# A nanobody interface with a DUF1266 domain-containing protein

The starting design is a nanobody that sits across two largely helical stretches of its target, a DUF1266 domain-containing protein from Bacillota.

Target sequence: MSREELTKIIMDLFKTNKSVEAKLNLIFGGEDYGTTLLEKYKKRMYKIFNPSDIVRTGFSLEEAQRALSEFADICDSGRWYGDLALYFAECATDFTMCYGDINEKFYDVLGDAYHDAIVIAGKDEELYQLWKDRLEYILHEFSGFGWGMGDYITEEYYSLPWIEEE

Starting nanobody: EVQLQASGGGFVQPGGSLRLSCAASGSPISRYPVGWFRQAPGKEREFVSAIPIGPGGRSYYADSVKGRFTISRDNSKNTVYLQMNSLRAEDTATYYCAPWRIVDGQVEFDYWGQGTQVTVSS

Computed backbone of the complex, before any changes:
């Protein structure tokens, strides 16, 4: 297969597939594109967790999970995914503080997103420092929260290699 | 189990004001998001307003009352209030308060209790 044939295939995929377009733009657009795409997904995540009229429209955890998984497909993993996963957990924390206990699946999904951010921050101390206040916000809000979530978030946070025991 | 009792209804002239109370017993009001509904004779129950648990939460209003009604919470008095200003004849109804939850992504109201009558007439 020639370079020209390969280029044509890639350009056709770019024009016809939104996730390929975003992934290629992230590769070639660098930090500025990544920041812009992250903010786009954060706005989408915010709207899902903050509907204008929850009484009339309800709330869809599946839509929030879909936004996170779509972003994961574009970014694979690492800093960009971890930031959105942490934002997901922040939005879900705020949601809990406003509406009370939701259900077990909600907290499993919140915990999984927090875990993903913890794993990524555990590999990069600079990311931990960047996310520290956000990670601790969730820790503090779930302090004393029942159903095992307080214990889970505490165990996850204090599993980080950067945390001094005191 | 929480029990909510609506009170504070009465007769009022158009343009007047009235404040309804939703007093909790059996459990602290601070544990529950609360909503107000109303029902006029021969009509279906109509959503009026809802308040979440925490101060960071957003209060919700039916379009028909937006700008005229204000819902508020006083956990120290174990009570939720509905301040009704600029009252109109169409606001005449029995008003009910109930706790609500999110079930399968939808807001559901569990328990209604007794209502309080509001009559707006000249």
């Amino acid at each position: 297969m020639s370079r020209e044939e390969l280029t044509k295939i890639i350009m056709d995929l770019f024009k016809t597939n939104k996730s390929v377009e975003a992934k290629l733009n992230l590769i070639f657009g660098g930090e500025d594109y990544g920041t812009t795409l992250l903010e786009k997904y954060k706005k989408r995540m915010y709207k899902i967790f903050n509907p204008s009229d929850i009484v009339r429209t309800g709330f869809s955890l599946e839509e929030a999970q879909r936004a996170l998984s779509e972003f994961a497909d574009i970014c694979d993993s690492g800093r960009w995914y971890g930031d959105l996963a942490l934002y997901f957990a922040e939005c879900a924390t705020d949601f809990t503080m406003c509406y009370g206990d939701i259900n077990e699946k909600f907290y499993d999904v919140l915990g999984d997103a927090y875990h993903d951010a913890i794993v990524i921050a555990g590999k990069d101390e600079e990311l931990y420092q960047l996310w520290k206040d956000r990670l601790e916000y969730i820790l503090h809000e779930f302090s004393g929260f029942g159903w095992g979530m307080g214990d889970y978030i505490t165990e996850e946070y204090y599993s980080l290699p950067w945390i001094e025991e005191e | 189990e929480v029990q909510l009792q609506a009170s504070g209804g009465g007769f009022v002239q158009p343009g007047g004001s009235l404040r309804l109370s939703c007093a909790a017993s059996g459990s602290p009001i601070s544990r529950y998001p609360v909503g107000w509904f109303r029902q006029a004779p021969g009509k279906e129950r109509e959503f009026v307003s809802a308040i979440p648990i925490g101060p960071g939460g957003r209060s919700y209003y039916a379009d028909s009352v937006k700008g005229r009604f204000t819902i508020s919470r006083d956990n120290s008095k174990n009570t939720v209030y509905l301040q009704m200003n600029s009252l109109r004849a169409e606001d005449t109804a029995t008003y009910y308060c109930a706790p609500w939850r999110i079930v399968d992504g939808q807001v559901e109201f569990d328990y209604w209790g007794q209502g309080t009558q509001v009559t707006v007439s000249s």

Numbering is sequential along each chain and follows no antibody scheme. All structures and all effects on binding come from computation, not experiment.

On one stretch, nanobody framework residue Phe47 rests on target Val55, and Tyr60 covers target Asp53, Ile54 and Val55. From CDR3, Val107 meets target Ile54 and Val55, while Gly105 makes a backbone hydrogen bond with target Phe59. On the other stretch, target Tyr99 is surrounded by nanobody Pro52, Ile53, Trp100 and Ile102 and hydrogen-bonds to Tyr60. All replacements are in the nanobody, and each design is compared with the working design, the best up to that point.

## The loops around target Cys98 and Tyr99

Design 1 carries Gly57→Tyr + Arg58→Lys in CDR2, where Gly57 grazes target Cys98 and Arg58 grazes target Pro51 and Ser52. Predicted binding is essentially unchanged, and the starting design stays. Neither new side chain holds a steady contact.

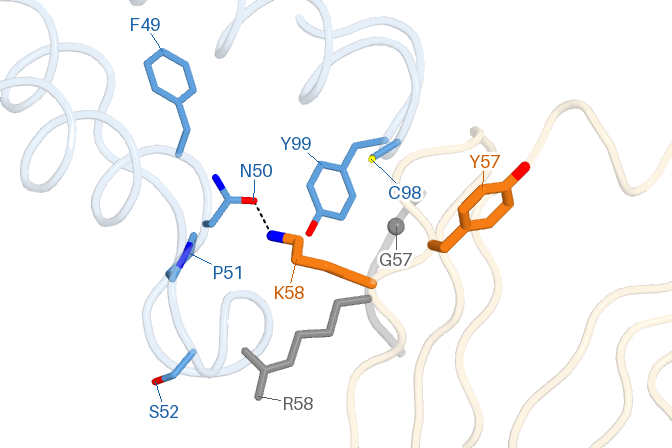
Gly57→Tyr + Arg58→Lys near target Pro51, Ser52 and Cys98, with old side chains gray, new ones orange and target residues blue. The close-ups each come from a single predicted structure, whose polar contacts are dashed; the text follows the consensus of the predictions, so the two can differ.

Design 2 combines Ile53→Phe + Arg101→Asn. Ile53 lies against target Cys98 and Tyr99 and shares a backbone hydrogen bond with Cys98; Arg101, in CDR3, has no stable partner. The pair comes out behind in the prediction and cannot be placed reliably. A phenyl ring may crowd the backbone pairing, but the two replacements are not separated.

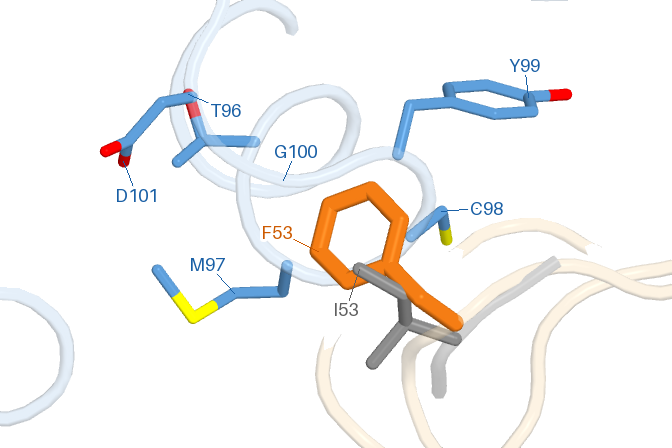
Ile53→Phe, overlaid on the earlier pose, beside target Cys98 and Tyr99.

In design 3, Gly57→Ala + Asp110→Gly alters the glycine bordering target Cys98 and a CDR3 aspartate without steady contacts. The result is a predicted gain, and this becomes the working design. Ala57 now presses on Cys98, nanobody Pro33 meets target Tyr99, and nanobody Ile102 reaches the target's own Ile102. The added methyl may fill a small gap, although a change in CDR3 flexibility or charge could also contribute.

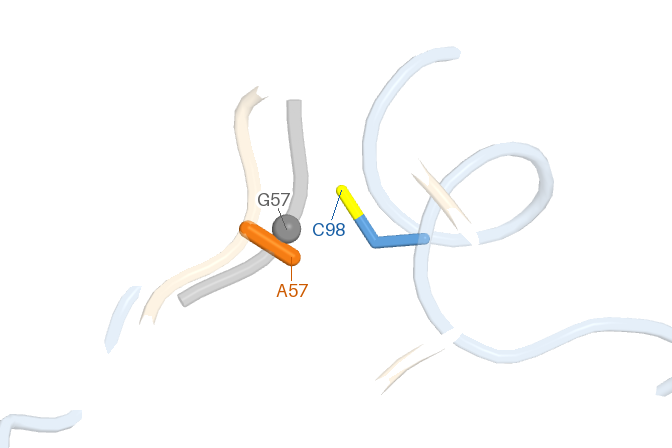
Gly57→Ala beside target Cys98.

Design 4 introduces Pro33→Tyr + Ile53→Tyr, at the CDR1 contact with target Tyr99 and the CDR2 backbone link to target Cys98. A large predicted loss follows, with no dependable binding geometry. There is perhaps too little room here for both aromatic rings.

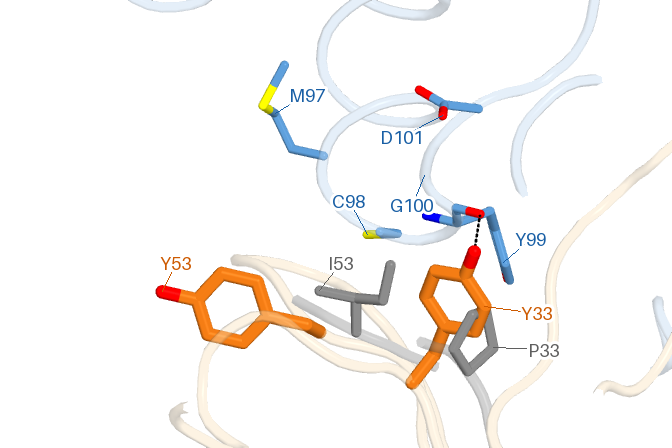
Pro33→Tyr + Ile53→Tyr near target Met97 through Asp101.

Design 5 makes the single replacement Pro33→Asn, where the proline leans on target Tyr99. It comes out ahead in the prediction and is carried forward. Asn33 keeps that packing and hydrogen-bonds to the Tyr99 backbone, which a proline side chain cannot do. Nanobody Gly54 and Arg58 also gain hydrogen bonds to the backbone of target Cys98 and Ser52, respectively. These bonds plausibly outweigh the packing lost between Ala57 and Cys98 and between the two chains' Ile102 residues.

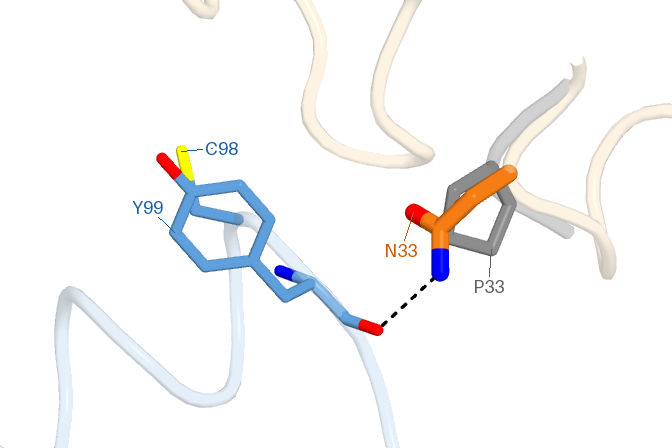
Pro33→Asn beside target Cys98 and Tyr99.

## The contacts at target Ile54, Val55 and Cys98

Design 6 applies Val107→Trp to the CDR3 valine seated on target Ile54 and Val55. The predicted effect is strongly negative. Yet Trp107 retains both partners, reaches target Tyr99 and hydrogen-bonds to the Ile54 backbone. The contacts do not explain the loss; strain from fitting a bulky indole is one possibility.

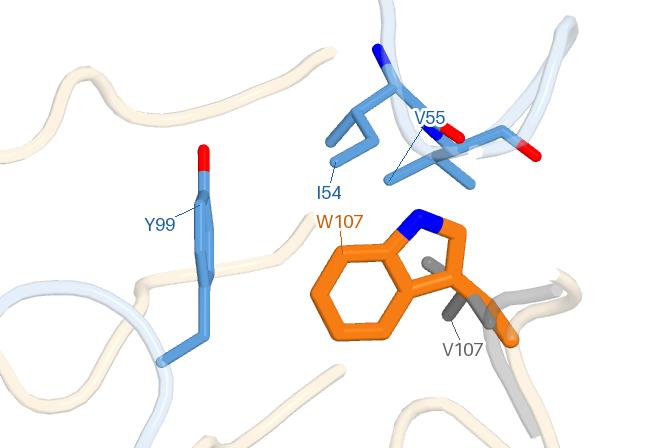
Val107→Trp with target Ile54, Val55 and Tyr99.

Ile53→Asp, design 7, changes a CDR2 residue whose backbone pairs with target Cys98. It falls far behind in the prediction. Asp53 lacks that bond and only skims target Met97 through Gly100, while nanobody Asn33 loses its packing on Tyr99 and Arg58 its bond to target Ser52. A carboxylate probably fits poorly beside this uncharged segment and unsettles the loop.

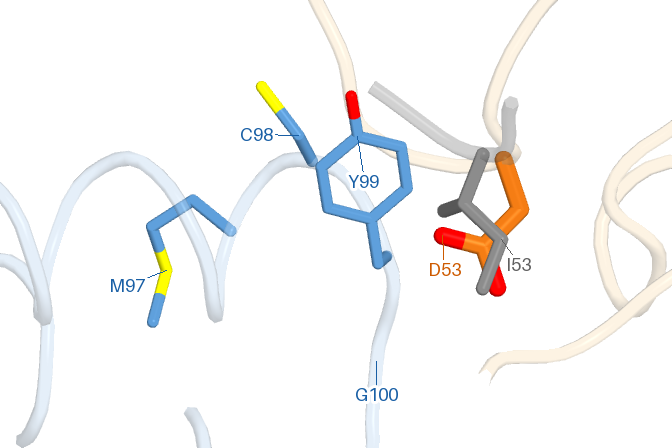
Ile53→Asp alongside target Met97 through Gly100.

Design 8 carries Gly54→Asp at the adjacent position, also backbone-bonded to target Cys98. The predicted effect is neutral, so the working design keeps glycine. Asp54 preserves the bond and adds packing against Cys98, suggesting that the main chain matters more here than the side chain.

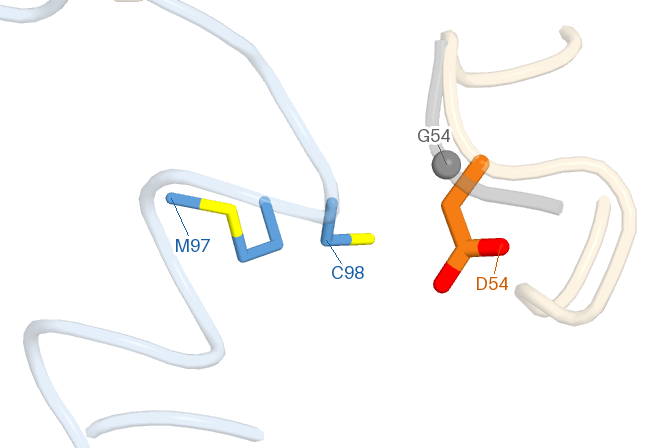
Gly54→Asp beside target Met97 and Cys98.

## CDR3 and the surface around target Phe95

Design 9 joins Gly54→Asn + Ile102→Met. Gly54 bonds to the target Cys98 backbone, and nanobody Ile102 nestles against target Phe95 and Tyr99. The predicted loss is large. Asn54 keeps the bond, and Met102 extends its contacts to target Ile54 and Ile102, but nanobody Val107 lets go of Ile54. Since position 54 accepts aspartate, the longer, more flexible methionine is the likelier cause.

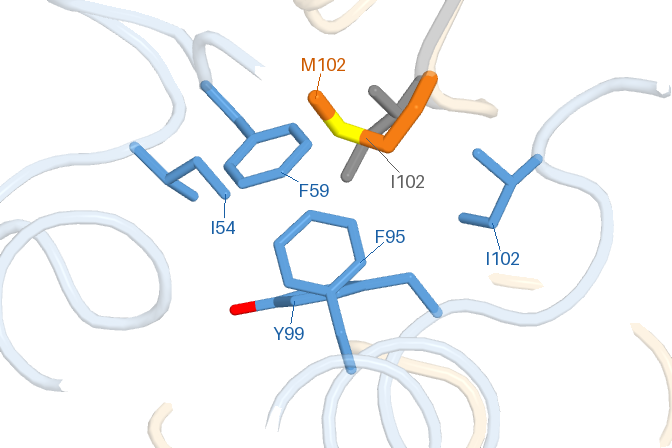
Ile102→Met among target Ile54, Phe59, Phe95, Tyr99 and Ile102.

In design 10, Asp104→Tyr + Val107→Arg changes a glancing contact with target Asn103 and the packing on target Ile54 and Val55. This design comes out far behind in the prediction. Tyr104 remains peripheral, and Arg107 finds no steady partner. Trading a compact hydrophobic group for a long, charged one plausibly costs the most, though its effect is not isolated.

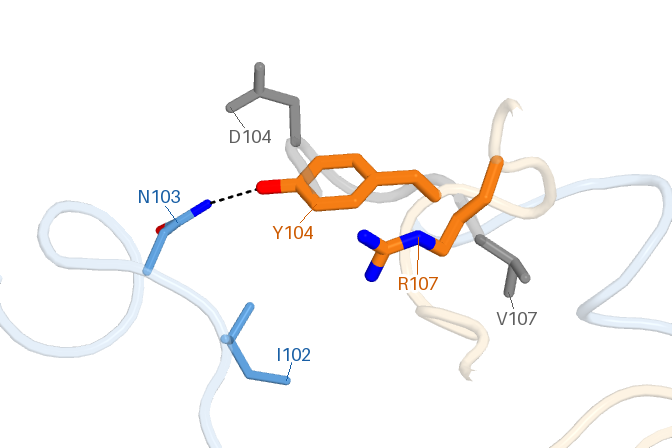
Asp104→Tyr + Val107→Arg near target Ile102 and Asn103, with the earlier nanobody overlaid on the new pose.

Design 11 has Ile102→Asn + Asp104→Glu, replacing the isoleucine on target Phe95 and Tyr99 and the aspartate bordering target Asn103. Predicted binding drops sharply. Asn102 holds Phe95 but not Tyr99, nanobody Val107 loses target Ile54, and Glu104 still only brushes Asn103. A polar amide seems a poor match for this aromatic surface.

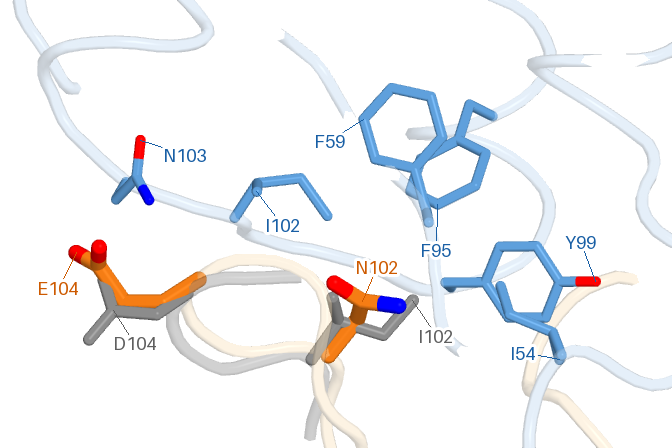
Ile102→Asn + Asp104→Glu with target Phe95, Tyr99 and Asn103.

Design 12, Ile102→Tyr + Asp104→Leu, replaces the same two residues, with the same original partners. The outcome is a large predicted loss. Tyr102 touches target Ile54, Phe59, Phe95 and Ile102 but misses Tyr99, and Leu104 makes no lasting contact. Nanobody Val107 again loses Ile54, and Arg58 its bond to target Ser52. The larger ring may gain its contacts by displacing its neighbours.

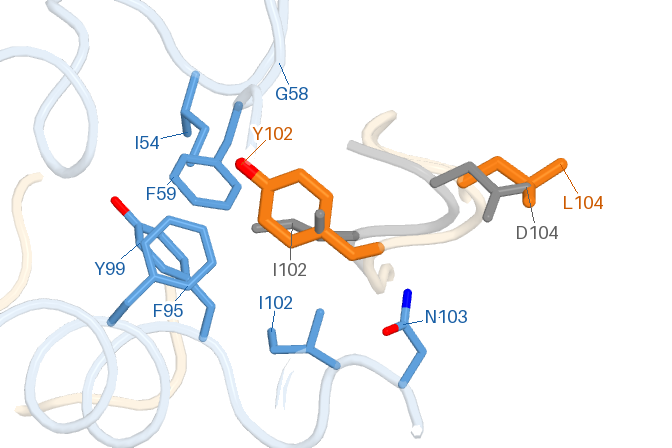
Ile102→Tyr + Asp104→Leu with target Ile54, Phe59, Phe95, Tyr99 and Asn103.

Design 13 changes only the nanobody isoleucine lying on target Phe95 and Tyr99, through Ile102→Asp. The predicted effect is strongly negative, and the arrangement of the complex becomes uncertain. This isolates position 102 as sensitive, probably because burying a charge against aromatic rings is costly.

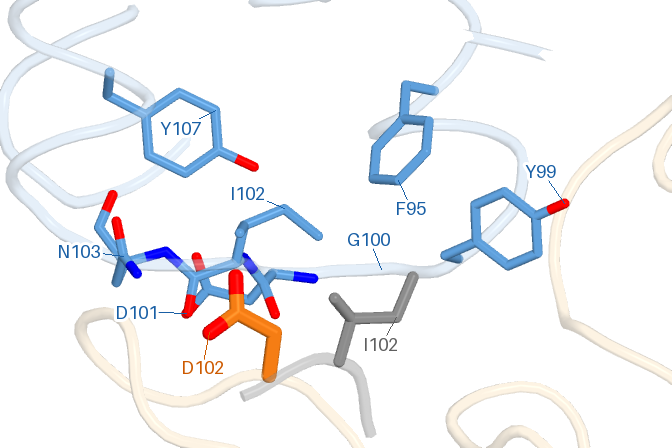
Ile102→Asp, overlaid on the earlier pose, near target Phe95, Tyr99 and Ile102.

## The backbone contacts at target Cys98 and Phe59

Design 14 pairs Gly54→Met + Arg101→Val. In the working design, these residues hydrogen-bond to the backbone of target Cys98 and Ile102, respectively. The design comes out level in the prediction and is not adopted. Met54 keeps its bond and lies against target Met97 and Cys98, whereas Val101 disengages. Both effects may be small, or they may cancel.

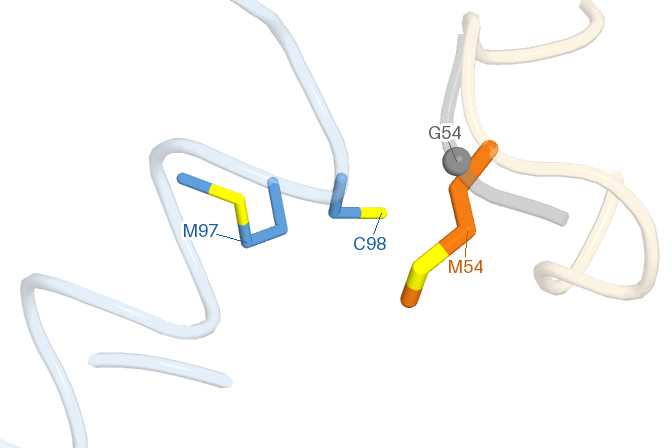
Gly54→Met beside target Met97 and Cys98.

In design 15, Ala50→Lys + Gly105→Trp replaces a CDR2 alanine that just reaches target Val55 and the CDR3 glycine backbone-bonded to target Phe59. A large predicted loss results, and no reliable pose emerges. Either position may need a small residue to allow close approach.

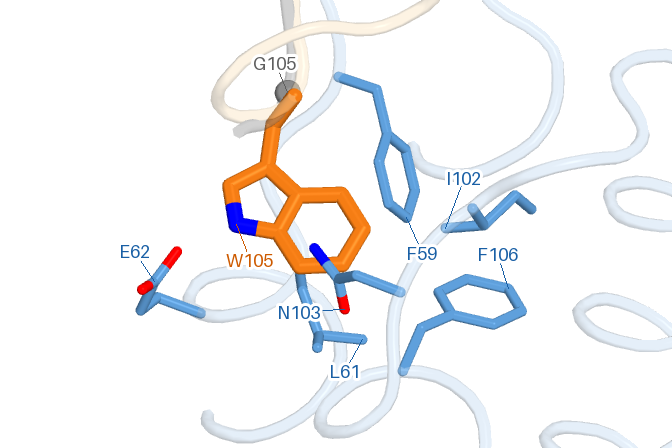
Gly105→Trp near target Phe59, Leu61, Glu62 and Phe106.

Design 16 contains Asn33→Pro + Gly54→Arg. Asn33 packs against target Tyr99 and bonds to its backbone, while Gly54 bonds to that of target Cys98. The predicted effect is negative. Arg54 forms a salt bridge with target Asp94, hydrogen-bonds to target Tyr137 and contacts Met97 and Cys98, but both replaced positions lose their bonds to the target backbone. Those bonds appear to be worth more, consistent with design 5.

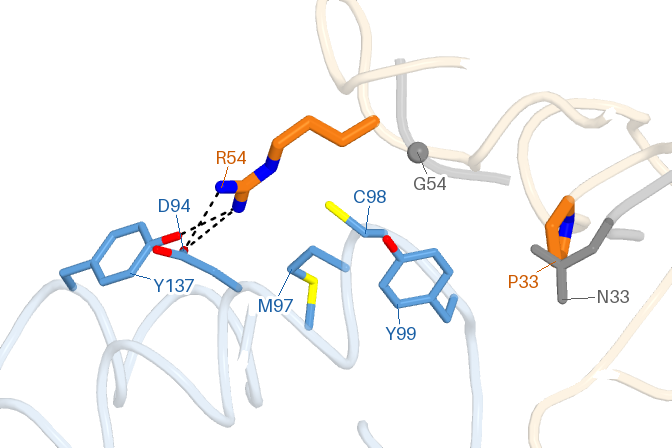
Asn33→Pro + Gly54→Arg with target Asp94, Met97, Cys98, Tyr99 and Tyr137.

Design 17 carries Pro52→Leu + Gly54→Glu, changing the proline tucked against target Cys98 and Tyr99 and the glycine bonded to Cys98. It lands far behind in the prediction, without a well-defined placement. Because position 54 tolerates another acidic residue, loss of the proline's fit and rigidity is the more plausible cause.

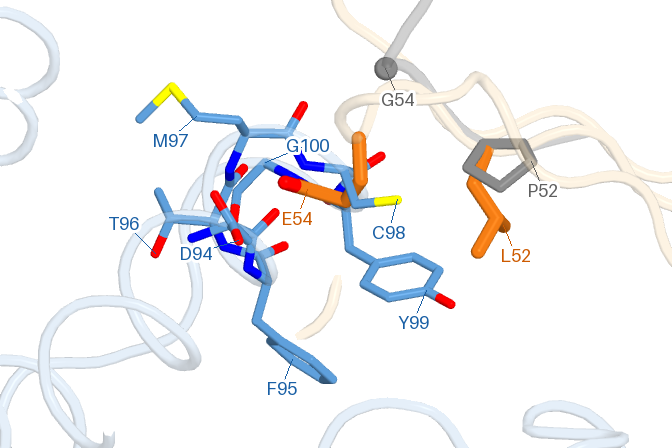
Pro52→Leu + Gly54→Glu, overlaid on the earlier pose, near target Asp94 through Gly100.

## The whole interface

The best overall is design 5, which carries Pro33→Asn + Gly57→Ala + Asp110→Gly. It comes out far ahead of the start in the prediction, with a confidently modelled interface.

Final nanobody: EVQLQASGGGFVQPGGSLRLSCAASGSPISRYNVGWFRQAPGKEREFVSAIPIGPGARSYYADSVKGRFTISRDNSKNTVYLQMNSLRAEDTATYYCAPWRIVDGQVEFGYWGQGTQVTVSS

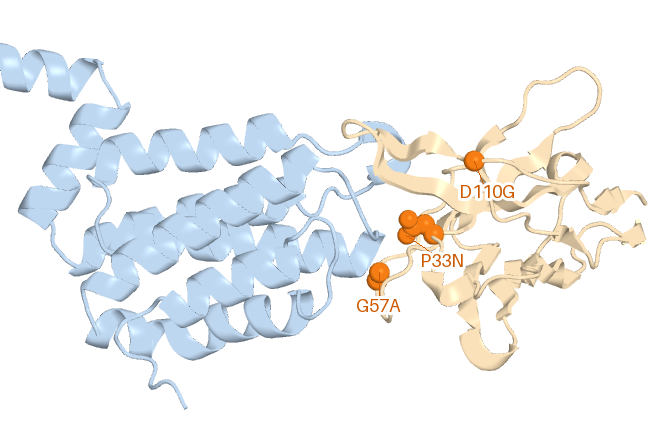
The final complex, with the target pale blue, the nanobody pale orange and side chains that differ from the start as orange spheres.

The predictions favor hydrogen bonds to the target backbone around compact hydrophobic packing. Nanobody Asn33 offers a small polar side chain to target Tyr99, and Arg58 reaches target Pro51 and Ser52. The main chains of Ile53 and Gly54 pair with target Cys98, and that of Gly105 with target Phe59. For packing, the predictions favor branched aliphatic residues: nanobody Ile102 on target Phe95 and Tyr99, and Val107 on target Ile54 and Val55. Nanobody Pro52 and the untested aromatics Phe47, Tyr60 and Trp100 complete the surface.

Nanobody position 54 appears tolerant while its backbone bond survives. The predictions disfavor charged or aromatic residues at 53 and 107, polar or longer ones at 102 and, less certainly, added bulk at 50, 52 or 105. They give little reward to extra contacts that disturb the existing fit.